The target is GX090_05970, a UPF0122 family protein from a Bacillota bacterium. The site is mostly helical, with one hydrophobic stretch near the N terminus and another further along the chain, flanked by charged and polar side chains. The binder is a nanobody, and both chains are numbered sequentially as shown.

Target sequence: MDNRTRLILLYDFYGPLLTDRQRELFELHHQYDLSLGEIAENFQISRQAVHDLLRRTVSQLHHYEEKLQLMVKHFQRQALLQQLEQALAGGNVDAARALAGQLKNS

Starting nanobody sequence: QVQLQESGGGLVQPGGSLRLSCAASGSTSSIHLMGWYRQVPGKERELVATIARGGNTIFADSARGRFTISRGNAKNTVYLQMNNLKPEDTAVYYCWSATLRDLRGETWGQGTQVTVSS

Predicted starting complex, target first:
């Protein structure tokens, strides 16, 4: 997974923990592809201030995943769901029941 | 579709303790983060503590070591234990929740006043 895709996923999980300014900055740069200079004009702050705020925002997203692990646990849960679907398609009731139990506890 | 009900605020002397409670109702199965923010008049709300569905926690620097966040048995209730309270902890405390991968899925409680006065 490339770094941009990872950042967009981290933002999907942890955007609610960011400030309004941080979310707006992140979306403008990483989702709408505005340059730091264009964002600086929109916010009427220096390009360096935009760069510093973006760096802090990205660092906070990584910190939240290190502590909260929502992203890794979500993908582990998705893997269990895929295994459950395969067990159901194959008629393996015992495996399906065990996987459903793991999902309830996850 | 999520409702948050706070309780436990009040007046306390410096060095004292309070326990805030927040109960979530409605579509709670989609909640992945619950926590507390606080707001001093004239300032922006600031994060105090957050607890994830899996039990992992984050604390603001000002709260670390003095405050504890936990879930109730049903996982729809969150508690903030605040110890060694200081006058600068005086604020309105808001319960908050967020739905995984839905930025519009956050919900706020009505707020509960915590006052630490000497």
């Amino acid at each position: 997974m490339d770094n941009r895709t990872r950042l967009i996923l981290l933002y999907d999980f942890y955007g609610p923990l960011l400030t309004d300014r941080q979310r707006e900055l992140f979306e403008l740069h990483h989702q709408y592809d505005l340059s730091l200079g264009e964002i600086a004009e929109n916010f009427q702050i220096s390009r360096q201030a935009v760069h510093d705020l973006l760096r802090r925002t990205v660092s906070q997203l990584h910190h939240y995943e290190e502590k909260l692990q929502l992203m890794v646990k979500h993908f582990q849960r998705q893997a269990l769901l895929q295994q459950l679907e395969q067990a159901l398609a194959g008629g393996n009731v015992d495996a399906a029941r065990a996987l459903a139990g793991q999902l309830k506890n996850s | 579709q999520v409702q948050l009900q706070e309780s436990g605020g009040g007046l306390v002397q410096p060095g004292g303790s309070l326990r805030l409670s927040c109960a979530a109702s409605g579509s709670t199965s989609s909640i992945h983060l619950m926590g507390w923010y606080r707001q001093v008049p004239g300032k922006e709300r600031e994060l105090v503590a957050t607890i994830a569905r899996g039990g992992n926690t984050i604390f603001a620097d000002s709260a670390r070591g003095r405050f504890t966040i936990s879930r109730g048995n049903a996982k729809n209730t969150v508690y903030l234990q605040m110890n060694n309270l200081k006058p600068e902890d005086t604020a309105v405390y808001y319960c908050w929740s967020a739905t995984l991968r839905d930025l519009r899925g956050e919900t706020w409680g009505q707020g509960t006043q915590v006052t630490v006065s000497s």

All structures and changes in binding described here are predicted, and none is measured. Mutations are always in the nanobody, and each variant is compared with the parent sequence, the best design up to that point.

In the starting model, Leu33 of CDR1 touches target Leu17 and Leu70. CDR2 covers target Tyr64, Lys67 and Leu68, and its Asn56 hydrogen bonds to Gln69 and the Lys67 backbone. CDR3 lies over target Phe13, Pro16 and Leu17, and its Arg101 forms a salt bridge with target Asp12.

The first variant combines Ile58 to Glu in CDR2 with Leu100 to Trp in CDR3 and is predicted to be strongly deleterious. In the parent, Ile58 rests on target Tyr64, Lys67 and Leu68, and Leu100 on target Phe13 and His74. The variant cannot be placed confidently on the target. A carboxylate in a largely nonpolar contact is a plausible liability, although the bulky indole may contribute.

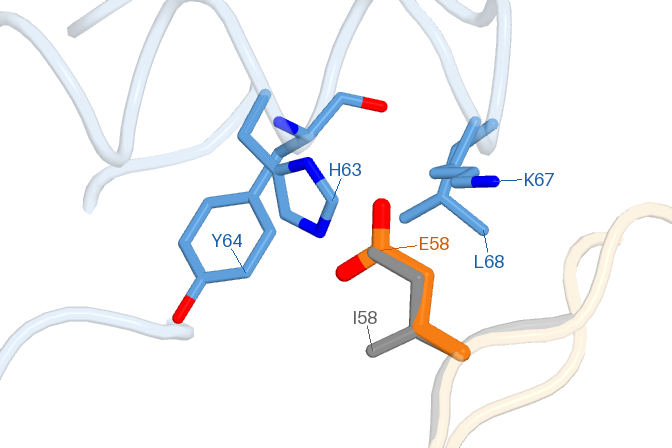
Ile58 to Glu, overlaid on the parent pose near target Tyr64, Lys67 and Leu68, with the old side chain gray, the new one orange and target residues blue. Each close-up shows one of several predicted models, with close polar atoms joined by dashes; the text goes by what most predictions agree on, which may be fewer bonds.

With Ala52 to Thr in CDR2 and Asp102 to Val in CDR3, predicted affinity falls. Ala52 touches target Leu68 in the parent, whereas Asp102 has no stable partner. No reliable pose emerges, so the contacts cannot say which mutation is responsible.

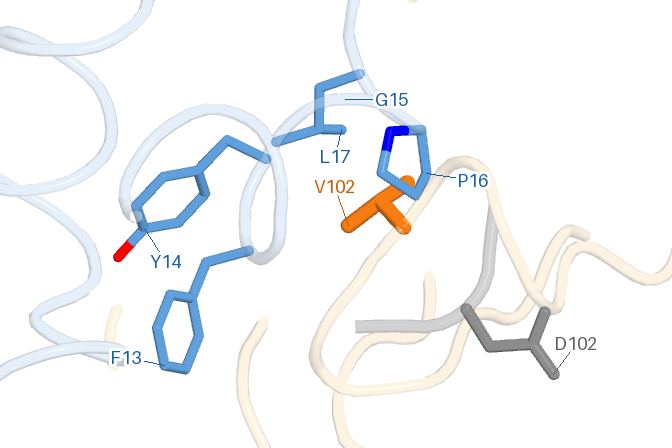
Asp102 to Val, overlaid on the parent pose near target Phe13, Pro16 and Leu17.

Ile58 to Leu, Leu100 to Glu and Arg101 to Lys are together predicted to be beneficial. Leu58 keeps the contacts with target Tyr64, Lys67 and Leu68. Glu100 has no steady partner, and Lys101 moves to target His74, giving up Phe13 and the Asp12 salt bridge. Meanwhile, nanobody Leu33 and Thr50 gain contact with target Leu68, Thr50 leaves Leu17, and Asn56 gains a hydrogen bond to Lys73. Closer packing around Leu68 may outweigh the losses in CDR3, but no single mutation can be credited. This variant becomes the parent sequence.

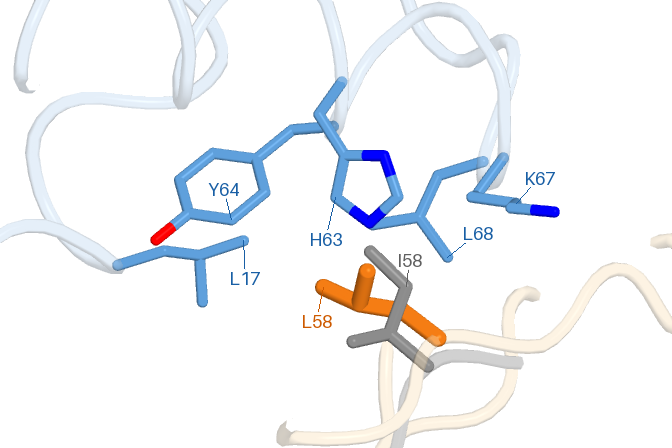
Ile58 to Leu beside target Tyr64, Lys67 and Leu68.

Gly54 to Asp and Thr57 to Ser, both in CDR2, are predicted to stabilize the complex. Gly54 only grazes target Lys73, whereas Asp54 forms a salt bridge with it. Position 57 remains at the fringe of target Lys67 and Leu68. Nanobody Asn56 loses its hydrogen bonds to Lys73 and the Lys67 backbone, while Glu100 gains one to target His74. The new charge pair is the likeliest source of the gain, though it is not tested alone. Both mutations are carried forward.

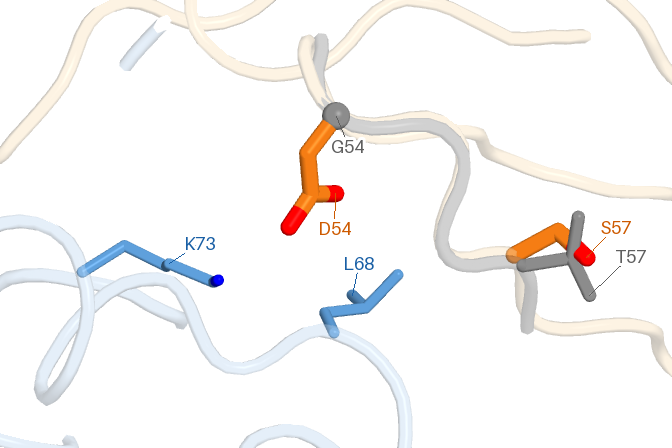
Gly54 to Asp and Thr57 to Ser, with target Leu68 and Lys73.

A variant carrying Leu33 to Phe and Ala52 to Met is predicted to bind much more weakly. In the parent, Leu33 sits among target Leu17, Leu68 and Leu70, with Ala52 lightly touching the last two. The variant adopts a different pose, with Phe33 on Leu17 and Tyr64 and Met52 on Leu17. Both replacements are hydrophobic, which suggests that their combined bulk is the problem. The parent is retained.

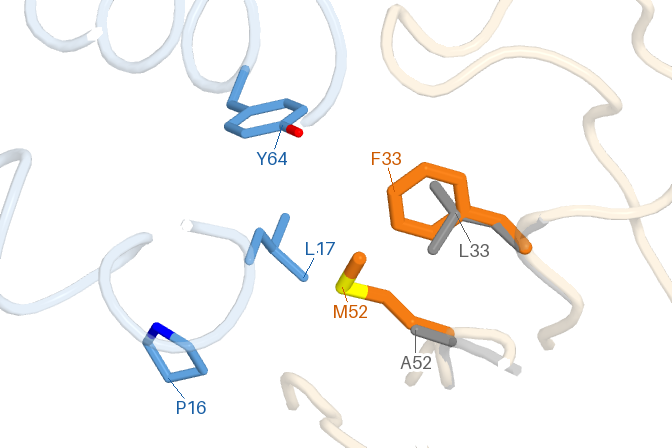
Leu33 to Phe and Ala52 to Met near target Pro16, Leu17 and Tyr64, with the parent laid onto the new pose.

Leu33 to Arg, paired with Ser57 to Ile, is predicted to be very harmful. The model finds no dependable binding mode. Ser57 is peripheral, so the more likely cause is a long, charged side chain where Leu33 meets the target's leucine cluster.

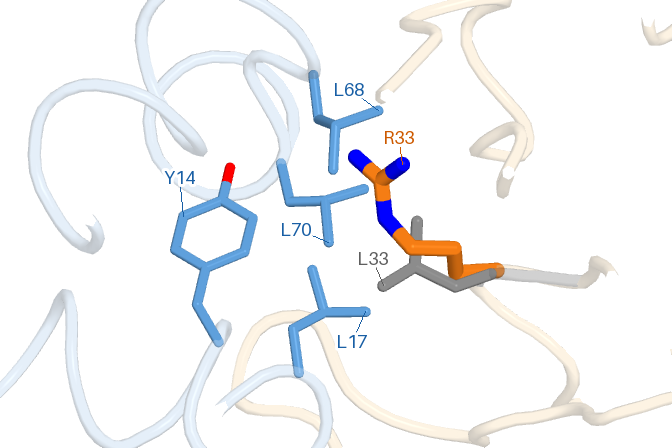
Leu33 to Arg, overlaid on the parent pose among target Leu17, Leu68 and Leu70.

When Leu33 to Asn is combined with Asn56 to Ser and, in CDR3, Glu106 to Tyr, predicted affinity falls steeply. The parent uses these positions to contact the target leucines, hydrogen bond to Gln69 and touch Pro16, respectively. The variant's pose is uncertain. Asn is about the size of Leu but polar, so poor packing at position 33 could explain the loss, as could a Ser56 too short to reach Gln69.

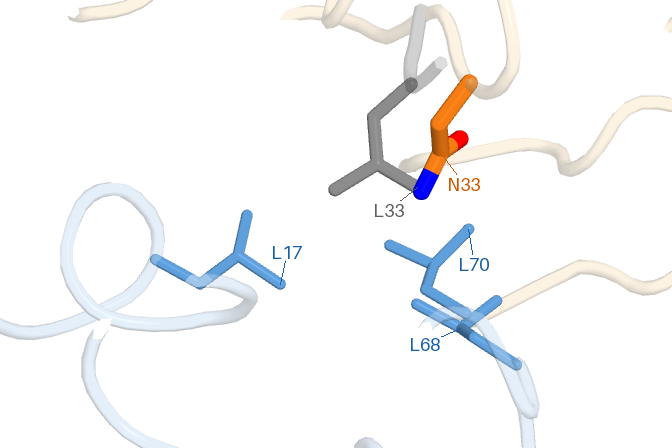
Leu33 to Asn beside target Leu17, Leu68 and Leu70.

Arg53 to Tyr in CDR2 and Leu58 to Lys are predicted to destabilize the complex severely. Arg53 has no consistent target contact to lose, while Leu58 lies on target Tyr64, Lys67 and Leu68. No trustworthy pose is obtained. Lys58 would bring a charge to this nonpolar surface, next to the like charge of Lys67.

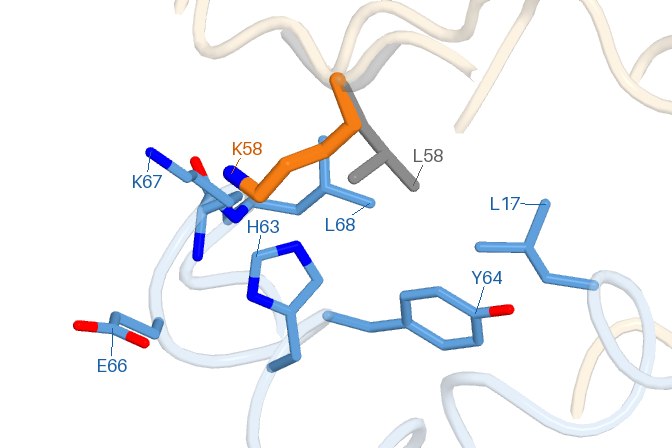
Leu58 to Lys, overlaid on the parent pose near target Tyr64, Lys67 and Leu68.

The combination of Asn56 to His, Ser57 to Gly and Glu106 to Leu is predicted to be highly deleterious. His56 still touches target Leu68 but lacks the hydrogen bond to Gln69. Gly57 stays peripheral and Leu106 stays on target Pro16, yet nanobody Trp96 and Ala98 both lose that proline. The interface thus appears to weaken at both CDR2 and CDR3, and the individual effects cannot be separated.

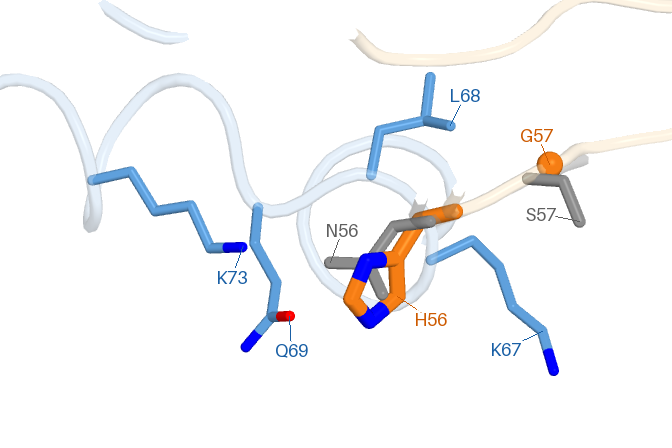
Asn56 to His and Ser57 to Gly near target Lys67, Leu68 and Gln69.

For Leu58 to Arg with Asp102 to Tyr, the prediction is much weaker binding. Asp102 only brushes target Asp12 and Pro16 in the parent, and the variant has no well-defined pose. As with Glu and Lys, a charge at position 58 probably suits the surface at target Tyr64 and Leu68 poorly, although a cost from replacing Asp102 is also possible.

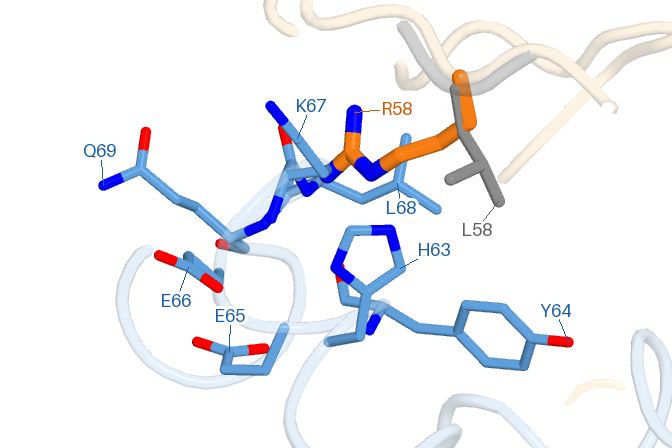
Leu58 to Arg, overlaid on the parent pose near target Tyr64, Lys67 and Leu68.

Leu58 to His, Glu100 to Tyr and Lys101 to Leu are predicted to be very harmful as a set. Besides the aliphatic contact at position 58, they replace Glu100, which touches target Phe13 and hydrogen bonds to His74, and Lys101, which now also touches Phe13. The variant is not docked with confidence. A polar ring at 58 or an oversized one at 100 could be responsible.

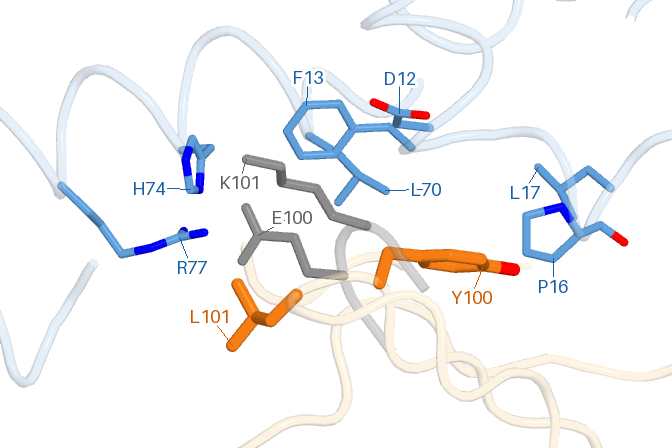
Glu100 to Tyr and Lys101 to Leu, overlaid on the parent pose near target Asp12, Phe13 and His74.

With Ala52 to Thr and Glu100 to Met, predicted affinity rises. Thr52 sits against target Leu68 and Leu70, which alanine scarcely reaches, although nanobody Leu33 loses Leu68. Met100 gives up His74 but keeps target Phe13, offering the ring a flexible, nonpolar partner. Either change may help. The earlier loss with Thr52 may therefore reflect the accompanying Asp102 to Val or the different parent. This variant becomes the parent sequence.

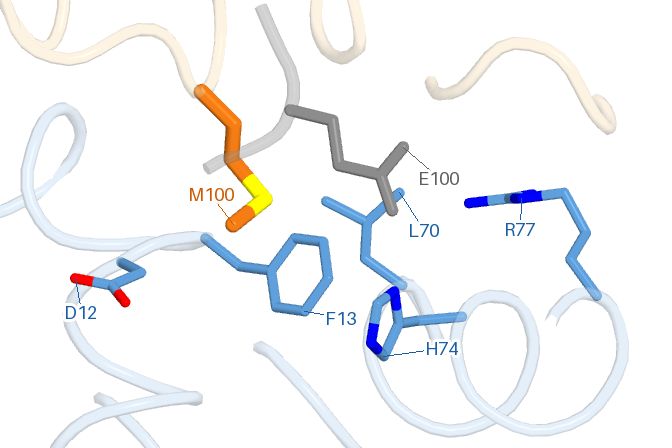
Glu100 to Met near target Phe13, Leu70 and His74.

Asp54 to Ser, Ser57 to Asp and, in CDR3, Arg104 to Gln are predicted to destabilize the complex markedly. In the current parent, Asp54 rests against target Lys73, which the shorter, uncharged Ser54 hardly reaches. Position 57 remains marginal, and position 104 has no steady contact before or after. Losing the acid beside Lys73 is the most evident explanation, though the other mutations may add to it.

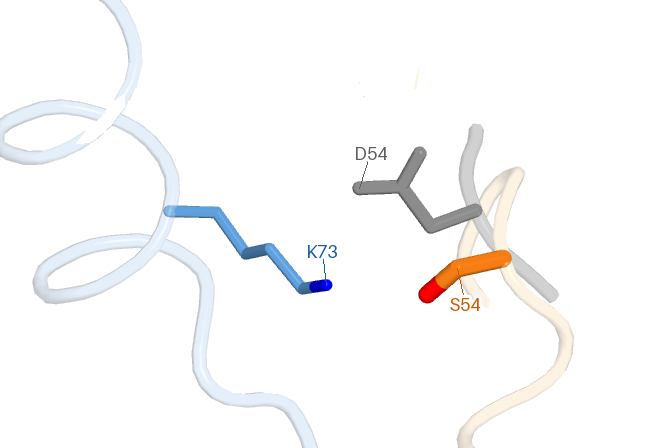
Asp54 to Ser beside target Lys73.

The variant with Asp54 to Glu and Ser57 to Trp is predicted to bind more weakly. Glu54 preserves both the negative charge and the contact with target Lys73, Trp57 only skims Lys67 and Leu68, and nanobody Thr50 regains target Leu17. These contacts do not explain the decline, and the parent is kept.

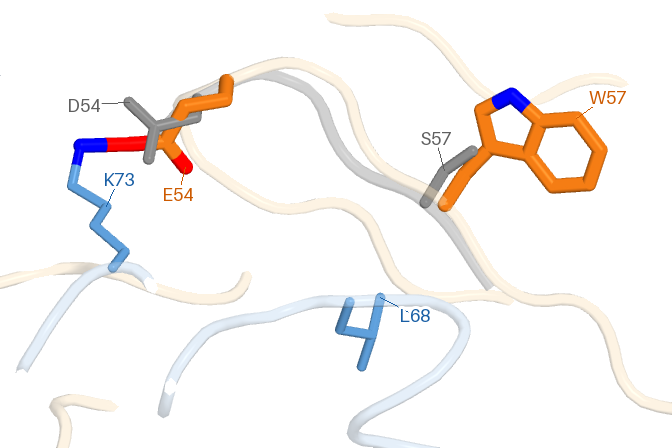
Asp54 to Glu and Ser57 to Trp, with target Leu68 and Lys73.

His32 to Glu in CDR1, together with Leu58 to Val, is predicted to be neutral. Glu32 keeps target Leu70 but loses the hydrogen bond from His32 to the Phe13 backbone. Val58 retains target Tyr64, Lys67 and Leu68, suggesting that a smaller aliphatic residue can serve here. Elsewhere, nanobody Thr50 trades Leu68 for Leu17, Leu33 and Ala98 lose Leu17 and Pro16, respectively, and Glu44 approaches the like-charged target Asp20. Neither mutation is adopted.

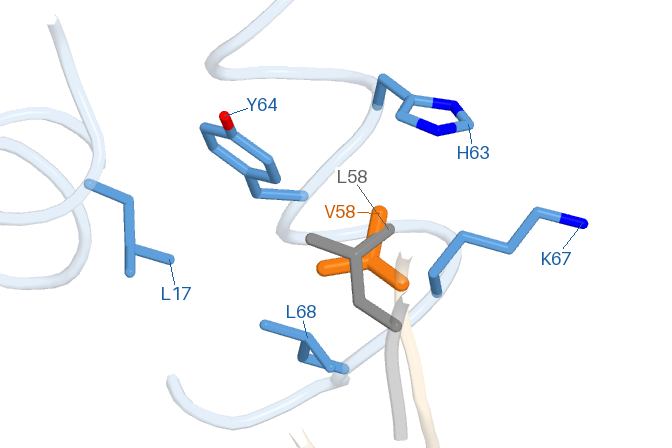
Leu58 to Val beside target Tyr64, Lys67 and Leu68.

Predicted affinity falls sharply with Thr52 to Leu, Asp54 to Val and Leu58 to Val. No convincing pose remains. Because Val58 is tolerated in the preceding variant, suspicion falls on the other two: Leu52 may crowd target Leu68 and Leu70, and Val54 removes the charge facing target Lys73.

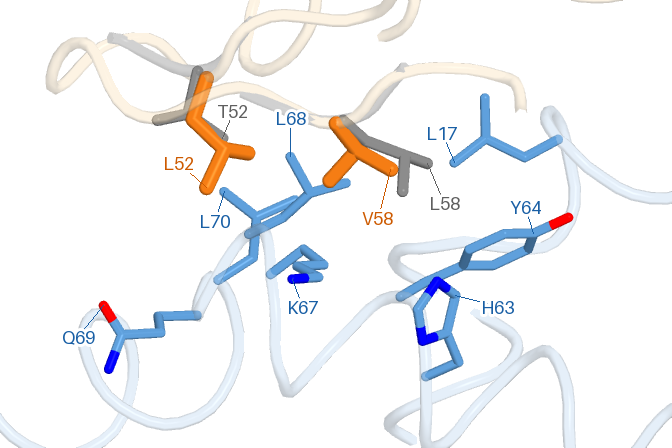
Thr52 to Leu and Leu58 to Val, overlaid on the parent pose near target Tyr64, Leu68 and Leu70.

Thr50 to Ile in CDR2, Thr52 to Tyr and Glu106 to Tyr are predicted to be deleterious. The pose shifts. Ile50 adds target Leu17 to its Leu68 contact, while Tyr52 leaves Leu68 and reaches Leu70, Lys73 and the target's C-terminal Ser106, hydrogen bonding to that residue's backbone. However, nanobody Tyr106 loses target Pro16, His32 loses Leu70, Leu33 loses Leu17, and Asn56 loses a hydrogen bond to the Leu68 backbone. Nanobody Glu44 again nears target Asp20. The large ring at 52 may gain its new contacts by displacing the established ones.

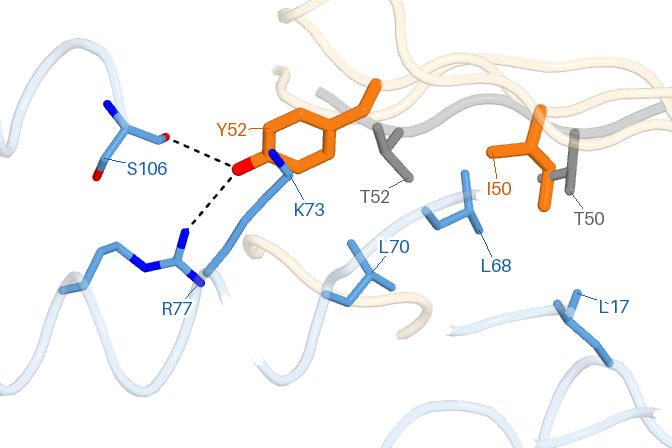
Thr50 to Ile and Thr52 to Tyr near target Leu17, Leu68, Leu70, Lys73 and Ser106.

The best design overall is the parent established by Ala52 to Thr and Glu100 to Met, which also carries Asp54, Ser57, Leu58 and Lys101. It is predicted to bind far more tightly than the starting nanobody, and its modelled interface is of moderate confidence.

Final nanobody sequence: QVQLQESGGGLVQPGGSLRLSCAASGSTSSIHLMGWYRQVPGKERELVATITRDGNSLFADSARGRFTISRGNAKNTVYLQMNNLKPEDTAVYYCWSATMKDLRGETWGQGTQVTVSS

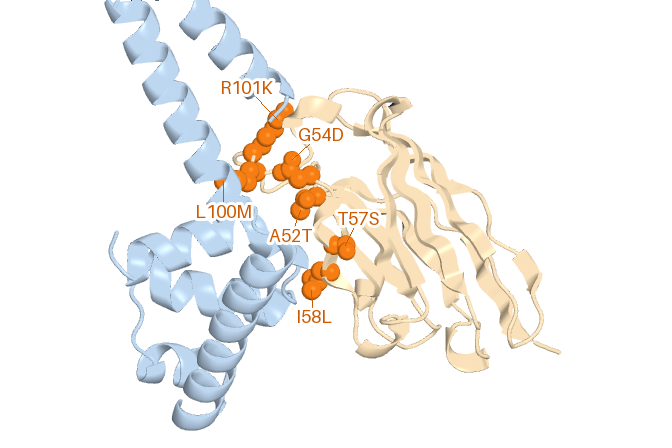
The final complex, with the target pale blue, the nanobody pale orange and side chains that differ from the start as orange spheres.

The predictions favor a binder that covers target Leu17, Tyr64, Leu68 and Leu70 with modestly sized side chains: Leu at 33, Thr at 50 and 52, and an aliphatic residue such as Leu at 58, supported by framework Leu47. At the polar edge, they favor Asp54 facing target Lys73 and Asn56 hydrogen bonding to Gln69 and the neighboring backbone. In CDR3, Trp96, Ala98 and Glu106 hold target Pro16 and Met100 meets Phe13, while the starting salt bridge to Asp12 appears dispensable.

The predictions disfavor charged or polar residues at 33 and 58, an aromatic ring at 33 or 100, side chains larger than Thr at 52, and replacement of Asp54 or Asn56. Since every variant carries several mutations, these preferences are inferred from recurring patterns and contacts, and none is established by a single substitution.